User: The target is a RelE/ParE family toxin from a type II toxin-antitoxin system of Hyphomicrobiales: MNIRFSNAARRGLKAMPAKDQAAMVAKLIRYTDNGEGDVVKLTDQPGYRLRHGNSRAVFELIDGIYVIKVAHRREVYR

The starting binder is a nanobody: QVQLQESGGGLVQSGGSLRLSCAASRNIISKLTVGWYRQAPGNQRELVASIYTSGSTDYVDSVKGRFTISRDIAENTVYLQMNSLNPEDTAVYYCKGRRLSDGRIESYWGKGTQVTVSS

The predicted pose of the binder on its target:
Amino acid sequence: MNIRFSNAARRGLKAMPAKDQAAMVAKLIRYTDNGEGDVVKLTDQPGYRLRHGNSRAVFELIDGIYVIKVAHRREVYR
Amino acid sequence: QVQLQESGGGLVQSGGSLRLSCAASRNIISKLTVGWYRQAPGNQRELVASIYTSGSTDYVDSVKGRFTISRDIAENTVYLQMNSLNPEDTAVYYCKGRRLSDGRIESYWGKGTQVTVSS
């Protein structure tokens, strides 16, 4: 299962501390490998949200995982 | 270029133990998610165990309690301790490393090491 990142998601990851960036990527990998993770389906928009600490990855299931954005929980819906 | 090399495979009797090593060519193990996979003749390659960059681990049900994945960051190596081996564990074992590089997930496979468990 492939993991791809939008330009917004890449910028969001780069803005995180290196340890948090690596942890978010590892959690996305774990989810693609075995379906495990803090993942919920979004109610007000298409896609899913994976949580790591105060950060969120918003993604869709399109030929694998397409990560739309990564941001702090207060900013992920702006 | 990241290169991975497995070692530690061999022939062992049922009930025995082996420890596999996956050594990286660069000081990078702390930045990789590493999985051990195995492929028996006639089967597809399957995930066995994973260790994530955080140090957390996952196992498939058939090896829980028998196999332990670990790493030594200073030695730049990931290990798979395999205890209570049975003939169904016979396979070529591969390590796979993954990381984010330039906006994409890059994957690196080792060449494999044969594990044969006799009855």
């Amino acid at each position: 299962m492939n993991i791809r990142f939008s330009n917004a998601a890449r910028r969001g990851l780069k803005a995180m501390p290196a340890k948090d960036q690596a942890a978010m990527v590892a959690k996305l990998i774990r989810y693609t490998d075995n379906g495990e993770g803090d993942v919920v389906k979004l109610t007000d928009q298409p896609g899913y949200r994976l949580r790591h600490g105060n950060s969120r990855a918003v993604f869709e299931l399109i030929d694998g995982i397409y990560v739309i954005k990564v941001a702090h929980r207060r900013e992920v819906y702006r | 270029q990241v290169q991975l090399q497995e070692s530690g495979g061999g022939l062992v009797q049922s009930g025995g133990s082996l420890r596999l090593s996956c050594a990286a060519s660069r000081n990078i193990i702390s930045k990789l998610t590493v999985g051990w996979y195995r492929q028996a003749p006639g089967n597809q390659r399957e995930l066995v165990a994973s260790i994530y960059t955080s140090g957390s681990t996952d196992y498939v049900d058939s090896v829980k309690g028998r196999f332990t994945i670990s790493r030594d960051i200073a030695e730049n190596t990931v290990y798979l301790q395999m205890n209570s081996l049975n003939p169904e564990d016979t396979a070529v074992y591969y390590c796979k490393g993954r990381r984010l590089s330039d906006g994409r997930i890059e994957s690196y496979w080792g060449k494999g090491t044969q594990v044969t468990v006799s009855s």

Which site are we looking at?

Model: A helical surface of the target, including Arg10, Leu13 and much of Gln21 to Asn34, together with strand residues Ile3, Arg4, Phe5 and His52. Numbering is sequential along each chain, with no antibody scheme. All structures and outcomes here are computed, not measured, so real binding may differ. The starting nanobody has no reliable placement on the target.

User: Would Ser56 to Trp, in the binder's CDR2, make the complex more or less stable?

Model: Less stable, by prediction. Neither version docks convincingly, so contacts cannot explain why.

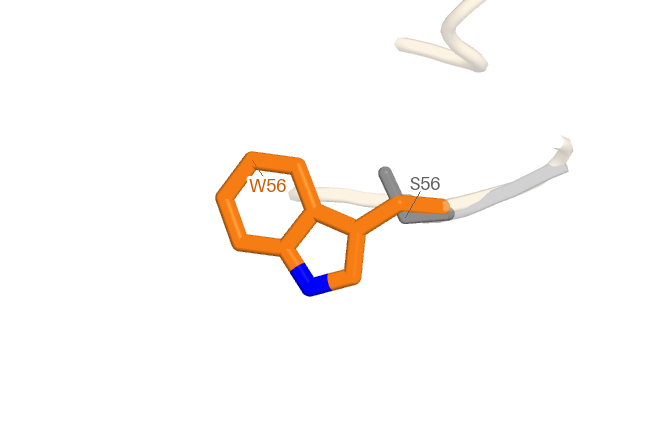
Ser56 to Trp, with the old side chain gray and the new orange; target residues, blue in close-ups, are too distant to appear here. Each close-up shows one of several predicted models, with close polar atoms joined by dashes; the discussion ignores those that don't recur across predictions.

User: Is Tyr52 to Gln, also in CDR2, better, worse or a tie?

Model: Predicted worse than the start, again with no trustworthy interface to interpret.

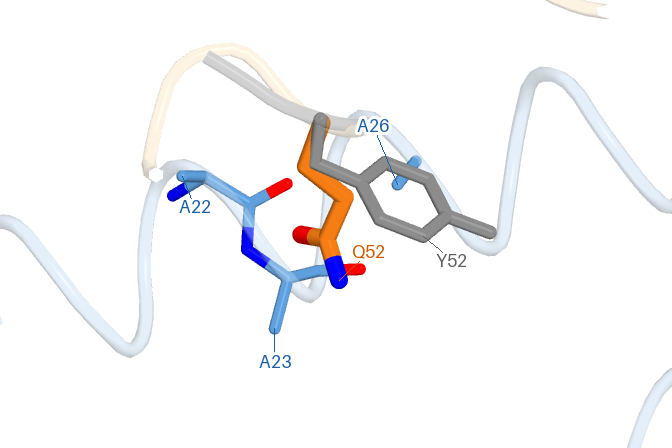
Tyr52 to Gln, overlaid near target Ala22, Ala23 and Ala26.

User: Is Thr53 to Asp, next door, an improvement or a regression?

Model: A regression in modelled binding. The placement remains uncertain, and the starting sequence stays.

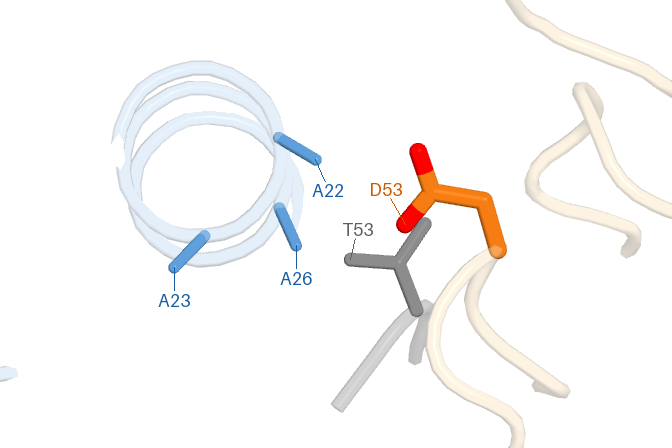
Thr53 to Asp, with target Ala22, Ala23 and Ala26.

User: Which binds more tightly, the start or a variant with Arg104 to Phe in CDR3?

Model: The variant, by a large predicted margin. The binder now docks confidently, with Phe104 against the target's Arg4. An aromatic ring can lie along an arginine, whereas the original Arg104 may have been repelled by its positive charge. This edit is carried forward.

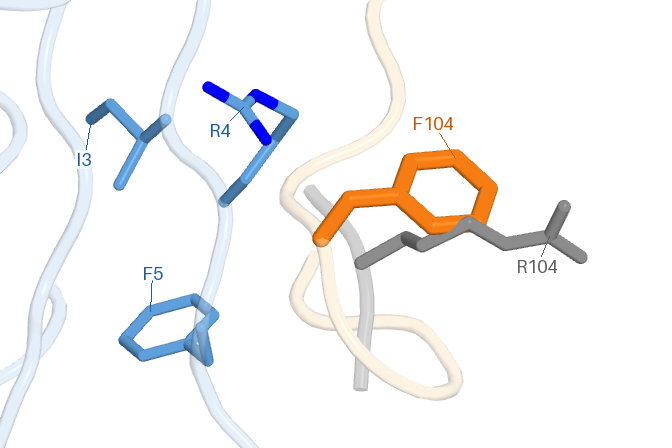
Arg104 to Phe, with target Ile3, Arg4 and Phe5.

User: With Phe104 in place, which way, if any, does Ser56 to Trp move binding?

Model: Sharply downward in the prediction, so it is dropped. Neither side chain keeps a consistent contact with the target, leaving the loss unexplained.

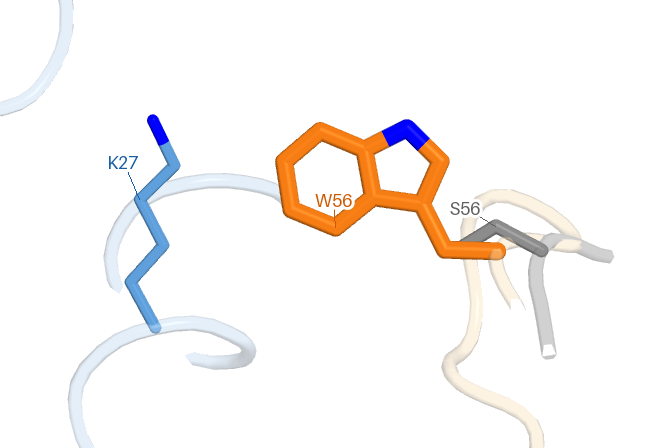
Ser56 to Trp, with target Lys27.

User: Would Tyr52 to Leu make the complex more or less stable?

Model: Far less stable, as modelled. Tyr52 rests against the target's helical Ala26 and Arg30, and with leucine the docking becomes uncertain. Leucine is hydrophobic too, but may lack the reach and flat face to cover that patch.

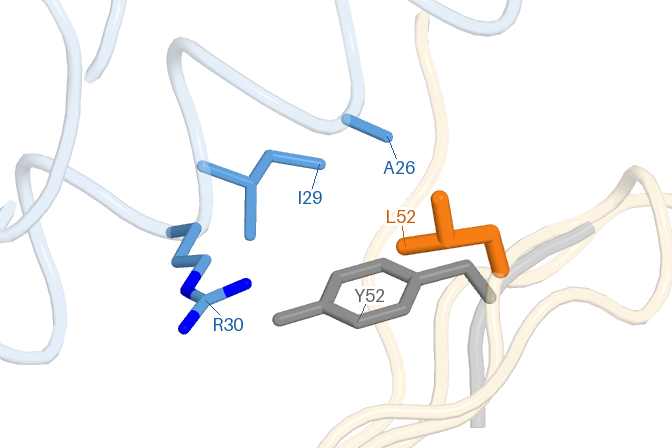
Tyr52 to Leu, with target Ala26, Ile29 and Arg30.

User: How would you tag Ser54 to Thr, in CDR2: better, worse or tie?

Model: Better, by prediction. Ser54 has no lasting target contact, while Thr54 meets the target's Ala22 and Ala23. Its extra methyl group plausibly suits these small nonpolar residues. Although the binder's Leu100 loses contact with target Val25, Thr54 joins Phe104 in the best design so far.

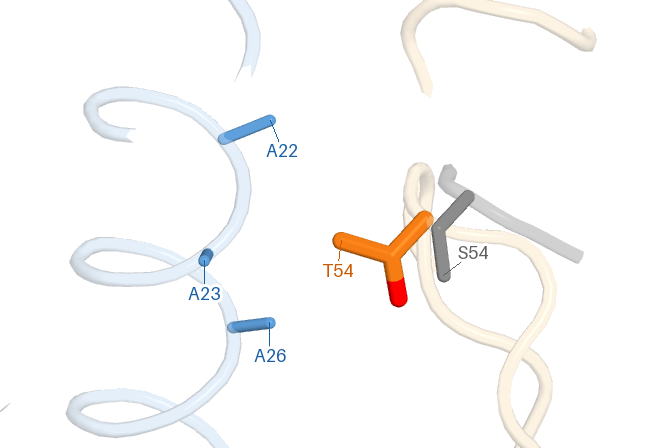
Ser54 to Thr, with target Ala22, Ala23 and Ala26.

User: Is Glu106 to Asp, in CDR3, an improvement or a regression?

Model: Neither; it is expected to perform on par. Neither acid steadily engages the target, which may be why shortening the side chain matters little. Glu106 stays.

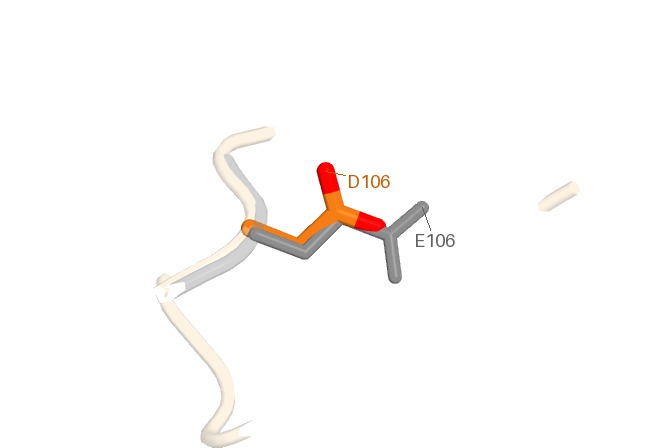
Glu106 to Asp, with no target residue near enough to show.

User: Which holds the target more tightly, the best design so far or its Leu100 to Ile variant?

Model: The best design so far is predicted to. In CDR3, Leu100 touches the target's Phe5, Leu13 and Gln21, while isoleucine keeps only Phe5. Branching nearer the backbone seems to fit less well, and a new contact between binder Ile105 and target Ile29 does not compensate.

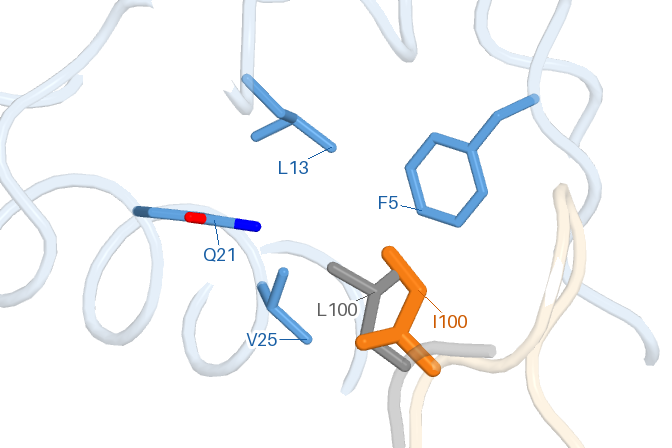
Leu100 to Ile, with target Phe5, Leu13, Gln21 and Val25.

User: Now that Thr54 is present, where does Tyr52 to Leu move binding?

Model: Steeply downward, as computed. Tyr52 here spans the target's Ala26, Ile29 and Arg30, and leucine again leaves the binder without a dependable placement. Both leucine trials suggest that tyrosine supplies more than hydrophobicity.

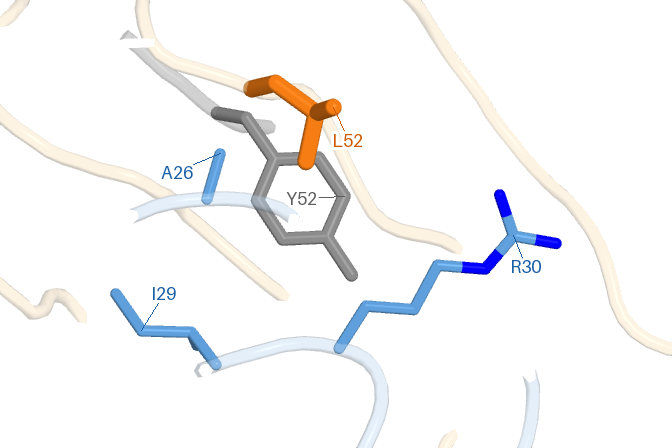
Tyr52 to Leu in the Thr54 design, with target Ala26, Ile29 and Arg30.

User: Would Ile105 to Trp, in CDR3, stabilize or destabilize the complex?

Model: It is predicted to destabilize it greatly. Ile105 forms a backbone hydrogen bond with the target's Ile3 and nestles against both that residue and Phe5. With tryptophan, no clear docking emerges, perhaps because the bulky ring keeps the backbones from pairing.

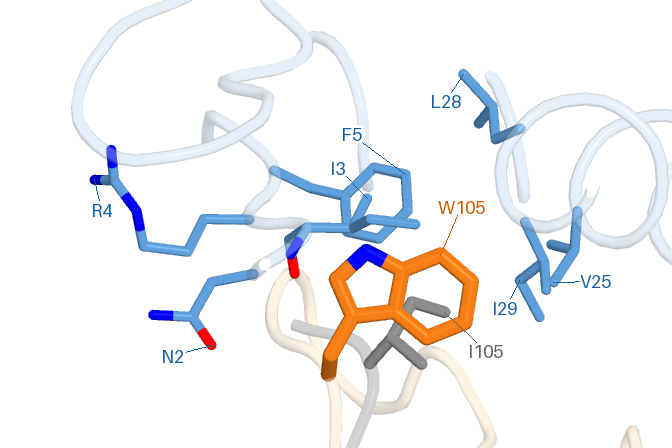
Ile105 to Trp, overlaid near target residues including Ile3, Phe5 and Ile29.

User: On the design with Thr54 and Phe104, is Ser56 to Trp better, worse or a tie?

Model: Better in this prediction, and it is kept. Ser56 here hydrogen-bonds to the target's Arg30. Trp56 trades that bond for contact with target Ala23, Ala26 and Lys27, probably burying more nonpolar surface. This edit loses in both trials without Thr54, so threonine may position the loop where the ring can reach the helix.

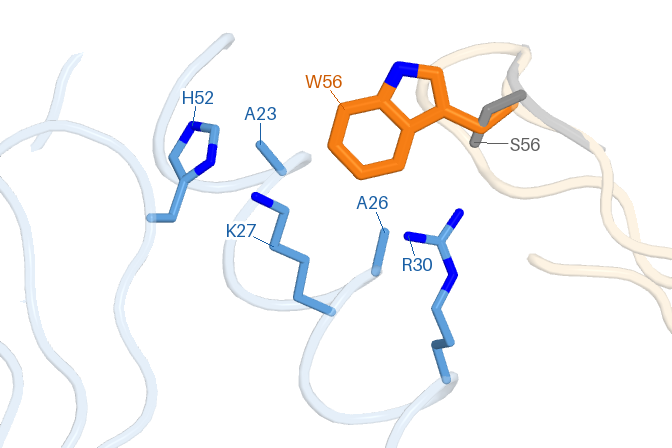
Ser56 to Trp, with target Ala23, Ala26, Lys27, Arg30 and His52.

User: Is Thr54 to Trp an improvement or a regression over that design?

Model: A large regression in expected binding. Position 54 leaves the target's Ala22 and Ala23 for Ala26, Lys27 and Arg30. Binder Tyr52 loses target Ala26 and Ile29, and binder Trp56 loses target Ala23, suggesting that the new ring crowds out its neighbours. Binder Asp58 gains a hydrogen bond to target Asn34 and binder Leu100 regains target Val25, but these do not offset the loss.

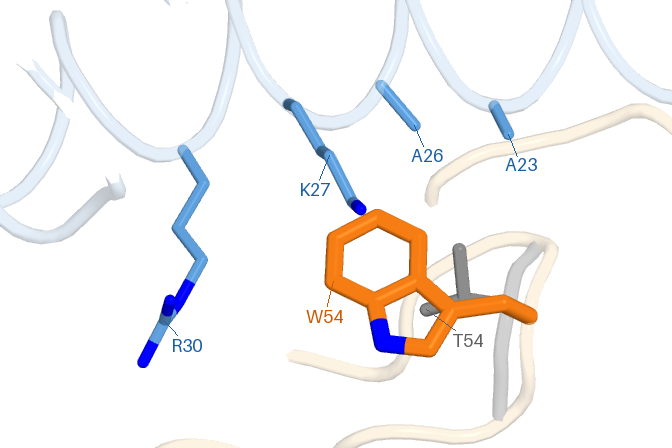
Thr54 to Trp, overlaid near target Ala23, Ala26, Lys27 and Arg30.

User: Compare Arg98 to Tyr, in CDR3, with the best design so far. Which binds more tightly?

Model: The best design so far, by a wide computed margin. Arg98 lies against the target's Ile29 and forms a salt bridge with its Asp33. Tyrosine cannot supply that charge, which may explain why the variant has no settled position.

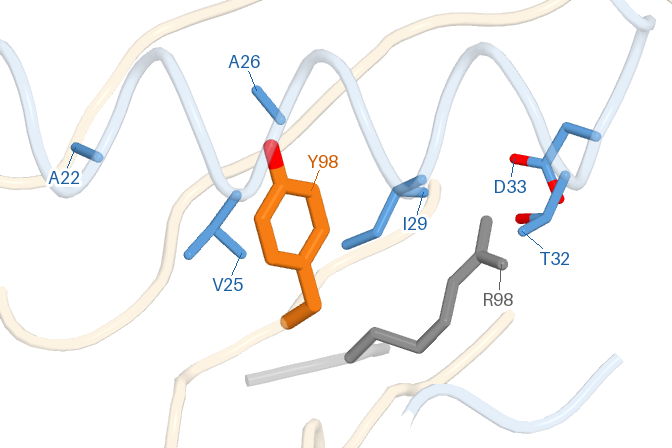
Arg98 to Tyr, with target residues including Ile29, Thr32 and Asp33.

User: In what direction, if any, would Leu100 to Lys move binding?

Model: Far downward, by prediction. In the best design so far, Leu100 touches the target's Phe5, and with lysine the docking is unreliable. Burying a charge beside that ring is probably costly. Since isoleucine also loses, both shape and nonpolar character appear to matter.

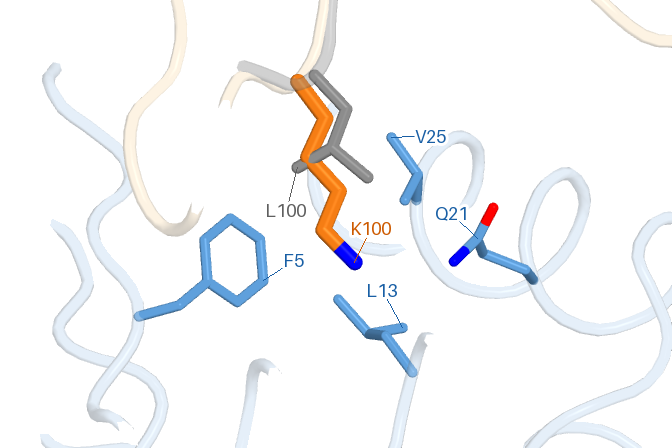
Leu100 to Lys, overlaid near target Phe5, Leu13, Gln21 and Val25.

User: Would Trp56 to Asp leave the complex more or less stable?

Model: Much less stable, as modelled. The ring's contacts with target Ala23, Ala26 and Lys27 vanish, and aspartate only grazes target Arg30. Despite the positive charges nearby, a short acid apparently cannot replace that broad coverage.

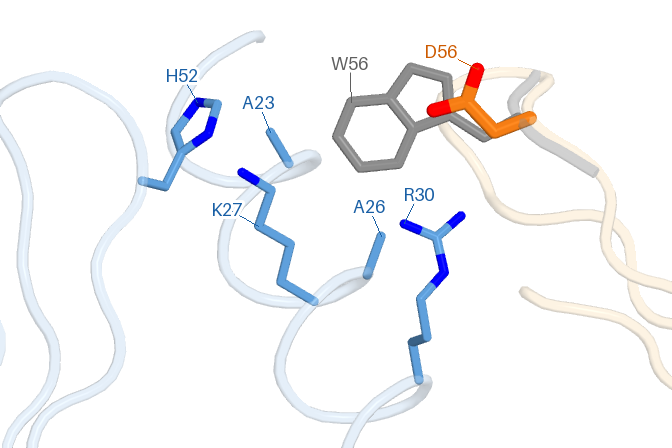
Trp56 to Asp, with target Ala23, Ala26, Lys27, Arg30 and His52.

User: Which design is best overall?

Model: The one combining Ser54 to Thr, Ser56 to Trp and Arg104 to Phe. It has a confidently modelled interface and is predicted to bind far better than the start.

Its sequence is: QVQLQESGGGLVQSGGSLRLSCAASRNIISKLTVGWYRQAPGNQRELVASIYTTGWTDYVDSVKGRFTISRDIAENTVYLQMNSLNPEDTAVYYCKGRRLSDGFIESYWGKGTQVTVSS

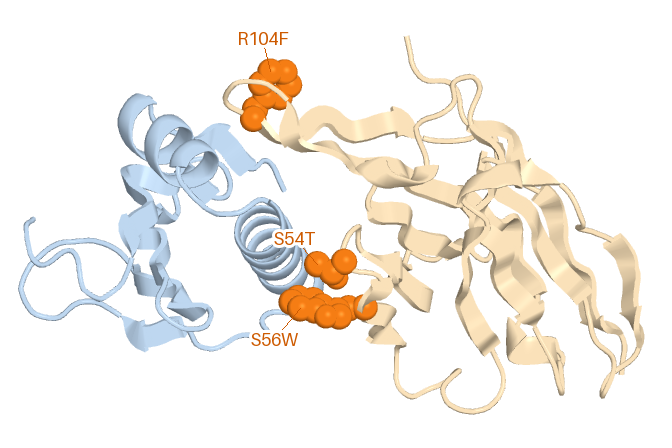
The final complex, with the target pale blue, the binder pale orange and the edited side chains Thr54, Trp56 and Phe104 as orange spheres.

User: What does this target want from a binder?

Model: The predictions favor gripping its strand and helical surface together. Along the strand, binder Gly103 and Ile105 form backbone hydrogen bonds with target Phe5 and Ile3, respectively. The favored side chains there are an aromatic at 104 against target Arg4, a compact hydrophobic one at 105, and leucine at 100 against target Phe5.

On the helix, they favor tyrosine at binder position 52, a small threonine at 54, tryptophan at 56 once that threonine is present, and arginine at 98 opposite target Asp33. Other modelled contacts are untested by edits: binder Asp58 and Asp102 form salt bridges with target Arg30 and Arg10, while binder Thr33 and framework Leu47 touch target Ile29 and Asp33, respectively.

In the binder, the predictions disfavor tryptophan's bulk at 54 or 105, positive charge at 100 or 104, isoleucine at 100, leucine or glutamine at 52, aspartate at 56 and tyrosine at 98.